The target was PqqA binding protein, which holds the precursor peptide of the bacterial cofactor PQQ.

Its binding site was mostly helical, with a short strand along one edge. Hydrophobic residues, including Met40, Val42, Ile45, Phe70, Ile77 and Phe84, lay among charged ones such as Asp43, Glu76, Asp80, Glu87 and Arg91 in the sequence below.

Target sequence: MTADAPVISGSSVVKLARGVRLHEDPVRGQTVLLAPERAMAVDDIAVAIVQALDGERNLDRIAADFAEKFDAPVEEIAEDVRTFVQELSVRRMLEIVQ

The binder was a 118-residue nanobody, which started as: QVQLQESGGGLVQPGGSLRLSCAASGFGTNDVSMSWVRQAPGEGREWVSSIFFSNRGRYYADSVKGRFTIARDNVKNTLYLLMDSLKSDDTAVYYCARSEFFFFDGSWGQGTQVTVSS

Backbone model:
Amino acid sequence: MTADAPVISGSSVVKLARGVRLHEDPVRGQTVLLAPERAMAVDDIAVAIVQALDGERNLDRIAADFAEKFDAPVEEIAEDVRTFVQELSVRRMLEIVQ
Amino acid sequence: QVQLQESGGGLVQPGGSLRLSCAASGFGTNDVSMSWVRQAPGEGREWVSSIFFSNRGRYYADSVKGRFTIARDNVKNTLYLLMDSLKSDDTAVYYCARSEFFFFDGSWGQGTQVTVSS
Repeated sequence: MTADAPVISGSSVVKLARGVRLHEDPVRGQTVLLAPERAMAVDDIAVAIVQALDGERNLDRIAADFAEKFDAPVEEIAEDVRTFVQELSVRRMLEIVQ
Repeated sequence: QVQLQESGGGLVQPGGSLRLSCAASGFGTNDVSMSWVRQAPGEGREWVSSIFFSNRGRYYADSVKGRFTIARDNVKNTLYLLMDSLKSDDTAVYYCARSEFFFFDGSWGQGTQVTVSS
């Protein structure tokens, strides 16, 4: 169900919703994003983004930090971060702080 | 059905180069990311590099930055990893993987062995 999610922008401040967390699955050798009633395997970029969602930095700041970490254009990282966070919002995995 | 087939691995001396390929079939969405991950004997999976949507973002692990280049041919639906300045620590089976909005579908290819040895 994808309707009614809040629009995520570079100024948004978010953190994982209650009951949502990362879990490393050593049996399958993958990281999953665990939520009530679902688990979704995620790639390492998603792990990095989820770990950065601290409820304090906005997405533009997170993207700037990632631009240094990944040595990549900040504009492209910001778009990737916003897109992923929007998908988490659609799936009700976030709490919007600001 | 989604299928990923890696190729291009082999035995190479330190300082050498290889180009890995990953042929993808059974899906064609433009909004996927593709990744290279590797696994050395007795170790867990290590992410190597990812490339997003057509010409958006290319990302590299620190251990390979400046030496590896990821590329994608959308016409052939093929992912490449150009590996230069290879080191013994790069010895591993290399897998490609597909994600939709950074979510893995849980499938990996069979992998291609890269061995860097004197």

Numbering runs sequentially along each chain and follows no antibody scheme. Every structure here, and every gain, loss or tie, was computed rather than measured.

## Design 1: Gly57→Met

Gly57→Met, in the binder's CDR2 loop, produced essentially unaltered predicted binding. Glycine had made a backbone hydrogen bond to the target's Glu76, whereas methionine rested against that residue, perhaps an even trade. The starting design stayed in place.

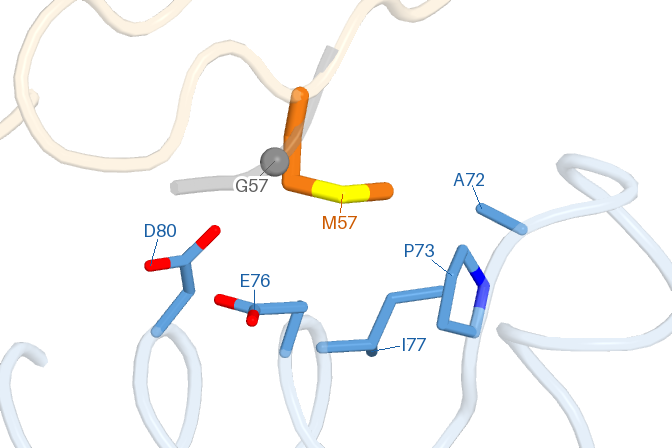
Gly57→Met near the target's Glu76, Ile77 and Asp80, with the old residue in gray, the new in orange and the target in blue. Each close-up shows one of several predicted models, with close polar atoms joined by dashes; only those that persist from model to model count as bonds in the text.

## Design 2: Phe104→Tyr

My read on Phe104→Tyr, in CDR3: probably no real difference in predicted affinity. Both residues formed a backbone hydrogen bond with the target's Ala41 and lay against Ala41 and Val42. Tyrosine also reached the target's Asp43, to no evident benefit, and was not kept.

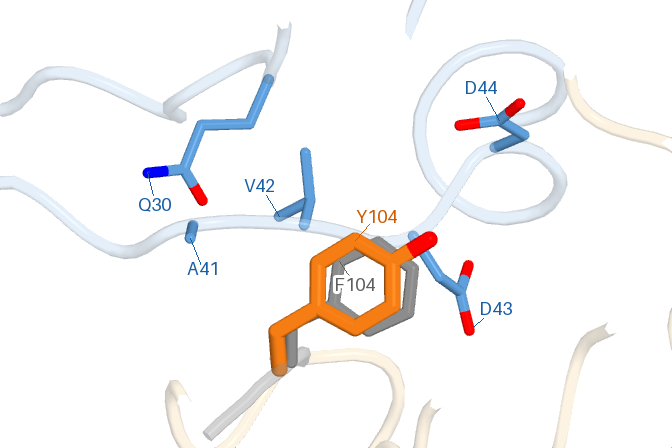
Phe104→Tyr beside the target's Ala41, Val42 and Asp43.

## Design 3: Phe101→Asn

Between the best design so far and the Phe101→Asn variant, neither was clearly the better predicted binder. The CDR3 phenylalanine had leaned on the target's Thr83 and Glu87, while asparagine only grazed Phe84 and Glu87. New packing by the binder's Ser99 and Phe102 may have compensated, or the ring may have contributed little. Phe101 stayed.

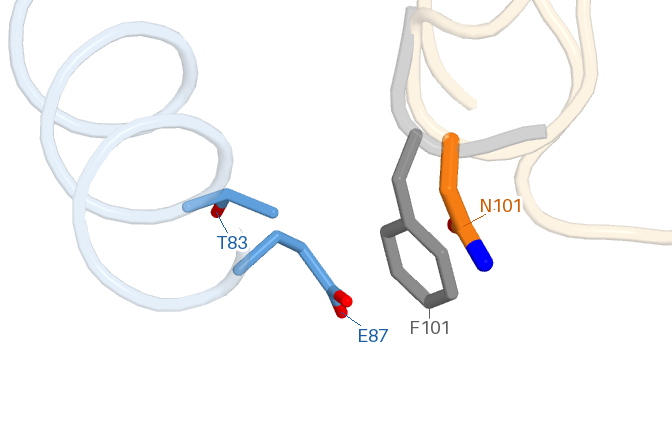
Phe101→Asn with the target's Thr83 and Glu87.

## Design 4: Phe52→Arg

The Phe52→Arg variant was predicted to bind far more strongly than the best design so far. In CDR2, phenylalanine had sat against the target's Ile45 and Asp80. Arginine gave up Ile45 but formed a salt bridge with Asp80, probably suiting that carboxylate much better than a nonpolar ring had. The replacement was carried forward.

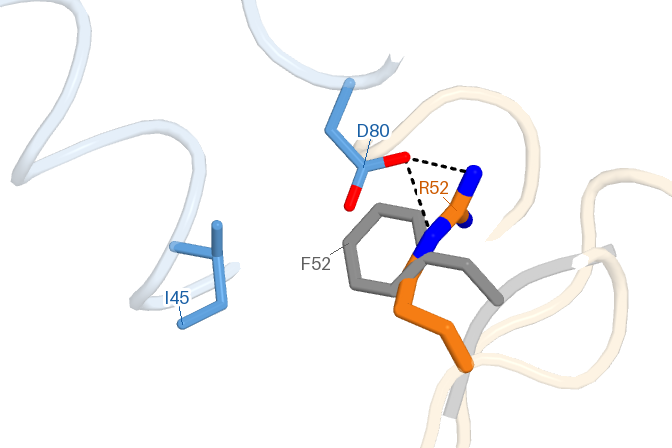
Phe52→Arg with the target's Ile45 and Asp80.

## Design 5: Ser99→His

After Ser99→His, in CDR3, modelled binding deteriorated sharply. Serine had nestled against the target's Asp43 and hydrogen-bonded to it. The variant could not be placed reliably on the target, so crowding by the larger ring was only a possible explanation. Serine stayed.

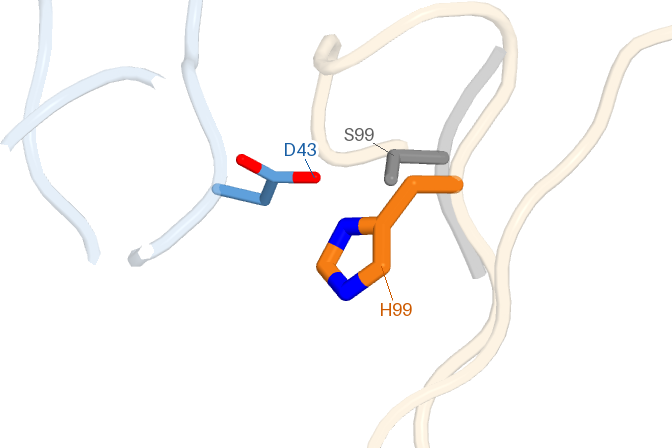
Ser99→His with the target's Asp43.

## Design 6: Phe104→Pro

The Phe104→Pro variant was a worse predicted binder than the best design so far, and was dropped. Proline still touched the target's Ala41 and Val42, but the backbone hydrogen bond to Ala41 disappeared. Proline has no backbone NH to donate, which likely explained the loss. The binder's Phe103 also lost contact with the target's Arg91.

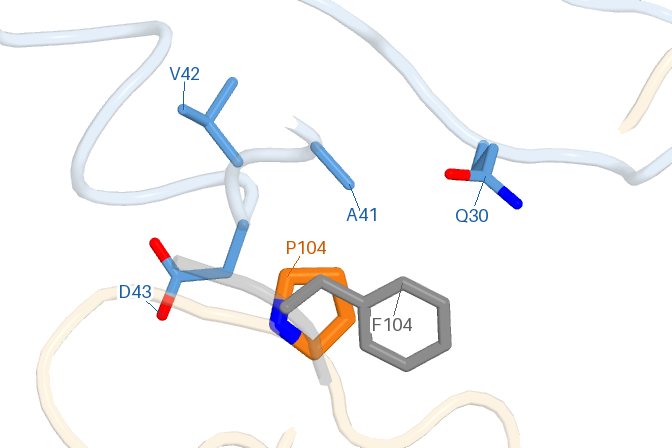
Phe104→Pro beside the target's Gln30, Ala41, Val42 and Asp43.

## Design 7: Arg52→Lys

What Arg52→Lys produced was much weaker predicted binding. Lysine remained against the target's Asp80 but made no salt bridge. Positive charge alone was apparently insufficient: arginine's longer reach and broad guanidinium group may have been needed to engage the carboxylate. Arg52 was retained.

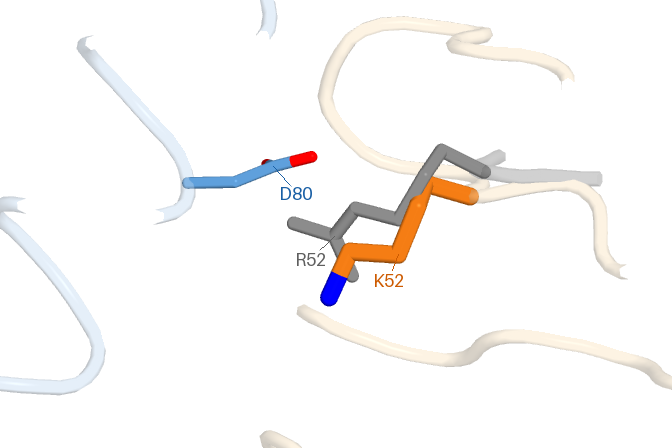
Arg52→Lys with the target's Asp80.

## Design 8: Phe102→Ile

For Phe102→Ile, in CDR3, the computed verdict was a large loss of affinity. The backbone hydrogen bond with the target's Asp43 survived. But where the ring had fitted among the target's Asp43, Ile45, Asp80 and Phe84, isoleucine met only Ala46 and Phe84. The shorter, branched side chain probably filled the space poorly, and it was set aside.

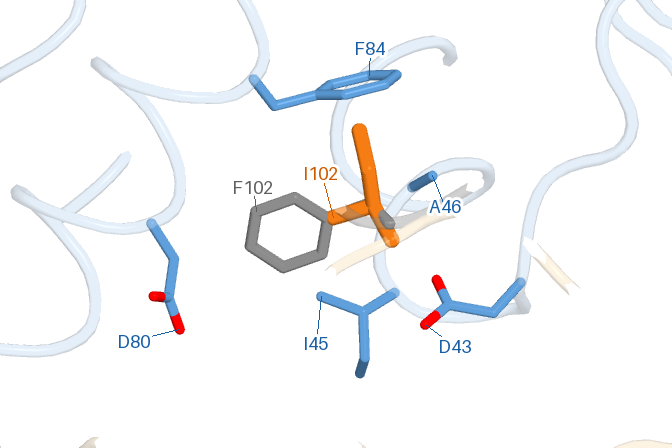
Phe102→Ile among the target's Asp43, Ile45, Ala46, Asp80 and Phe84.

## Design 9: Phe102→Tyr

Of the Phe102→Tyr variant and the best design so far, the latter remained the better predicted binder. Tyrosine preserved the backbone bond and most of the packing, and even added a hydrogen bond to the target's Asp80, though it no longer pressed against Asp43. Burying a hydroxyl here may have cost more than the new bond returned.

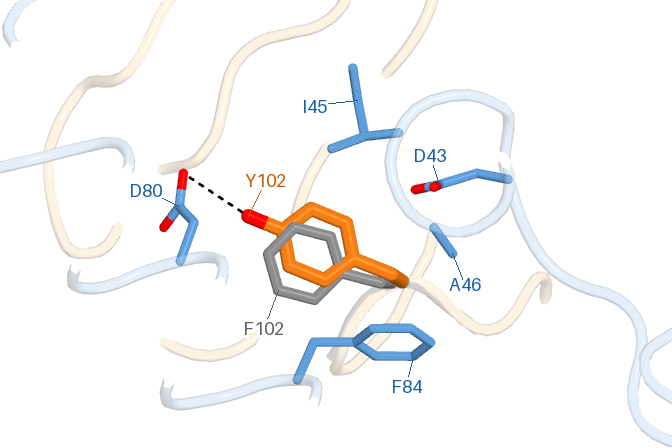
Phe102→Tyr among the target's Asp43, Ile45, Asp80 and Phe84.

## Design 10: Tyr59→Phe

With Tyr59→Phe, in CDR2, the nanobody was expected to bind less strongly than the best design so far. Either ring lay against the target's Ile45, Phe70 and Ile77, but only tyrosine could hydrogen-bond to Asp80. That pointed to a useful role for the hydroxyl at this position, and Tyr59 stayed.

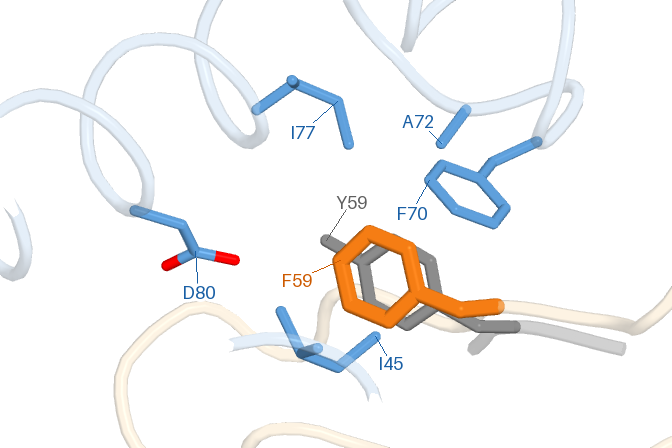
Tyr59→Phe with the target's Ile45, Phe70, Ile77 and Asp80.

## Design 11: Gly57→Thr

Following Gly57→Thr, predicted binding improved. In the best design so far, glycine had only brushed the target's Glu76, and threonine made similarly faint contact with Glu76 and Asp80, so the contacts did not explain the gain. Its branched side chain may have steadied CDR2 in a way that flexible glycine and methionine could not. Thr57 was carried forward alongside Arg52.

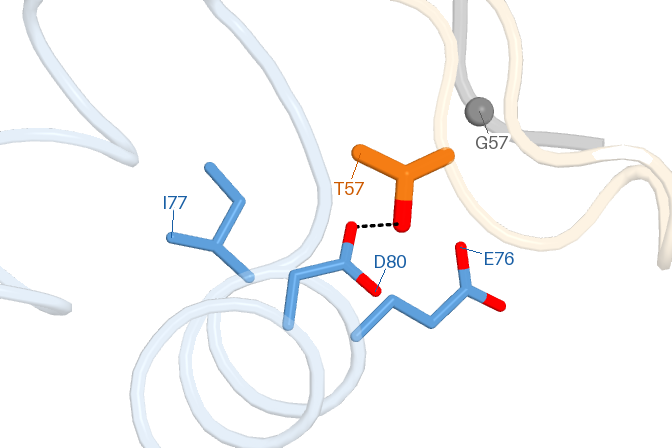
Gly57→Thr near the target's Glu76, Ile77 and Asp80.

## Design 12: Ser99→His with Thr57

Made with Thr57 in place, the Ser99→His variant was a far worse predicted binder than the best design so far. Histidine sat against the target's Asp43 but lacked serine's hydrogen bond, suggesting that contact alone was no substitute for a well-placed hydroxyl. It was discarded.

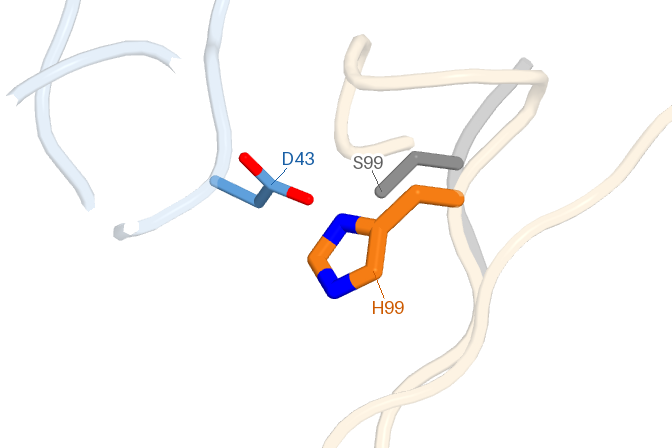
Ser99→His beside the target's Asp43.

## Design 13: Phe104→Pro with Thr57

On the same background, Phe104→Pro produced weaker modelled binding. Packing against the target's Ala41, Val42 and Asp43 persisted, leaving the lost backbone bond to Ala41 as the likely cause again. Shifts elsewhere, including a new salt bridge from the binder's Asp62 to the target's Lys69, did not rescue the design. Phe104 stayed.

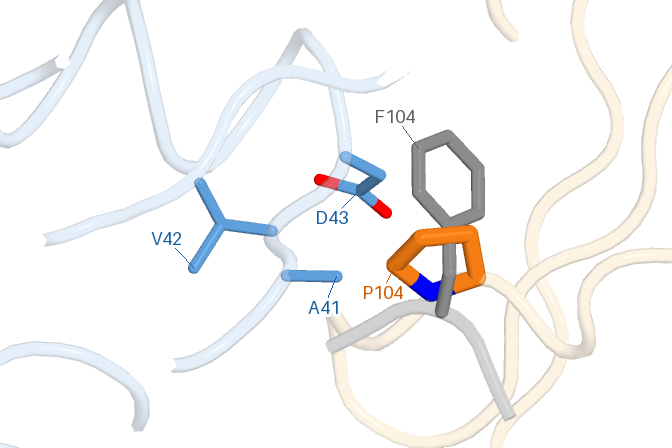
Phe104→Pro with the target's Ala41, Val42 and Asp43.

## Design 14: Arg56→Lys

My reading of Arg56→Lys, in CDR2, was that computed affinity hardly moved. The binder's Arg56 had formed a salt bridge with the target's Asp80 in the starting design, but by now it had no consistent partner on the target. Lysine found none either, which probably explained the tie. Arginine remained.

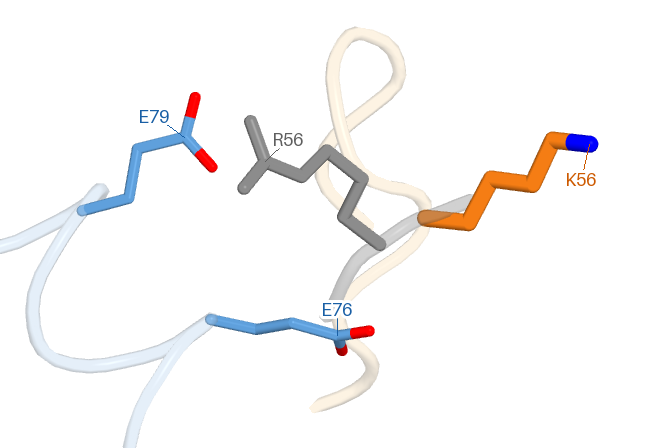
Arg56→Lys near the target's Glu76 and Glu79.

## Design 15: Tyr59→Asn

Set against the Tyr59→Asn variant, the best design so far was predicted to be much the better binder, and it stayed. No dependable arrangement emerged for the variant. Asparagine was presumably too short and polar to cover the target's Ile45, Phe70 and Ile77 while reaching Asp80, as tyrosine had.

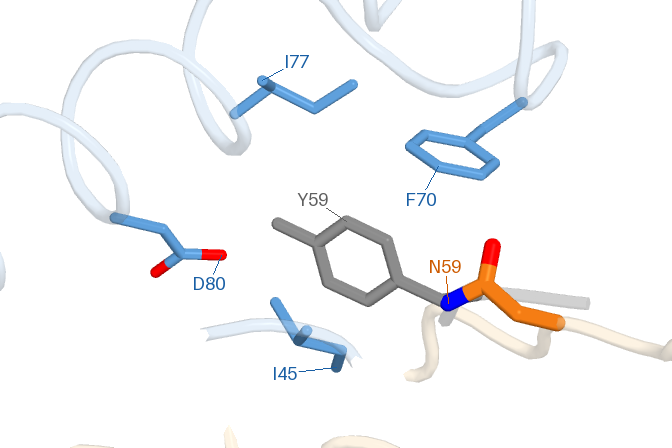
Tyr59→Asn with the target's Ile45, Phe70, Ile77 and Asp80.

## Design 16: Phe103→Tyr

The Phe103→Tyr variant was modelled to bind about as strongly as the best design so far. This CDR3 ring still lay against the target's Met40, Val42 and Phe84, while its packing with Glu87 and Arg91 gave way to hydrogen bonds. Those bonds may merely have replaced ones to water, although contacts shifted elsewhere too. The replacement was not kept.

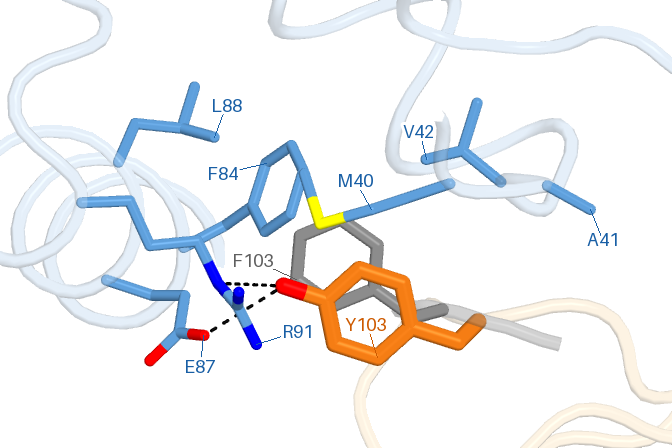
Phe103→Tyr among the target's Met40, Val42, Phe84, Glu87 and Arg91.

## Design 17: Ser99→Gly

After Ser99→Gly, predicted binding fell steeply. Glycine made no lasting contact with the target, and the binder's Trp47 and Trp108 lost their respective contacts with the target's Phe70 and Arg28. Since both larger and smaller residues fared badly, serine's hydrogen bond to the target's Asp43 probably mattered. Ser99 was retained.

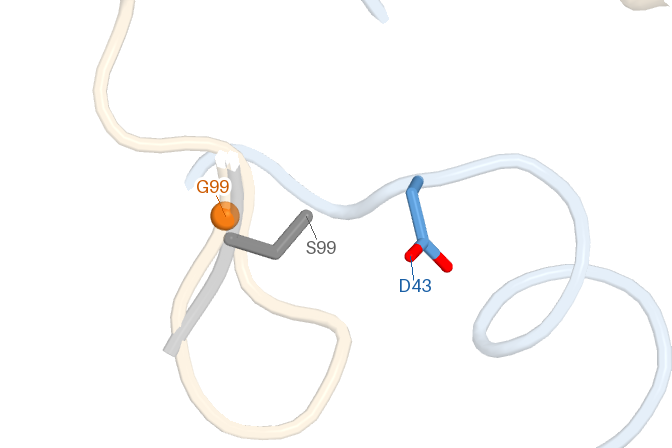
Ser99→Gly with the target's Asp43.

## What the predictions favored

The best design overall was design 11, carrying Phe52→Arg and Gly57→Thr. It was predicted to bind far better than the starting nanobody, with moderate confidence in its modelled interface.

Final sequence: QVQLQESGGGLVQPGGSLRLSCAASGFGTNDVSMSWVRQAPGEGREWVSSIRFSNRTRYYADSVKGRFTIARDNVKNTLYLLMDSLKSDDTAVYYCARSEFFFFDGSWGQGTQVTVSS

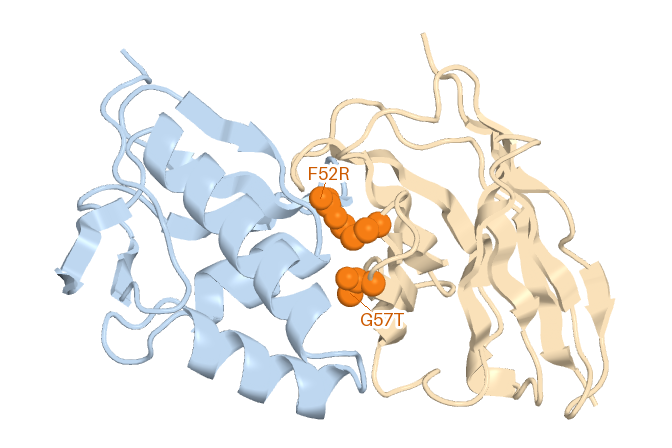
The final complex, with the target in pale blue, the binder in pale orange and the binder's Arg52 and Thr57 side chains as orange spheres.

In CDR2, the predictions favored well-placed partners for the target's Asp80: arginine at binder position 52 for a salt bridge, and tyrosine at 59 for a hydrogen bond plus a ring over the neighboring hydrophobic patch. Threonine at 57 helped for less clear reasons.

In CDR3, they favored a small hydroxyl at 99 facing the target's Asp43, phenylalanine at 102 against the target's Ile45 and Phe84, and a residue at 104 whose backbone could bond to the target's Ala41. Either phenylalanine or tyrosine served at binder positions 103 and 104, and the single replacements tried at 56 and 101 were tolerated.

The predictions argued against lysine or phenylalanine at 52, phenylalanine or asparagine at 59, histidine or glycine at 99, isoleucine or tyrosine at 102, and proline at 104. Above all, they favored precise polar contacts with the target's Asp43 and Asp80, surrounded by closely fitting aromatic rings.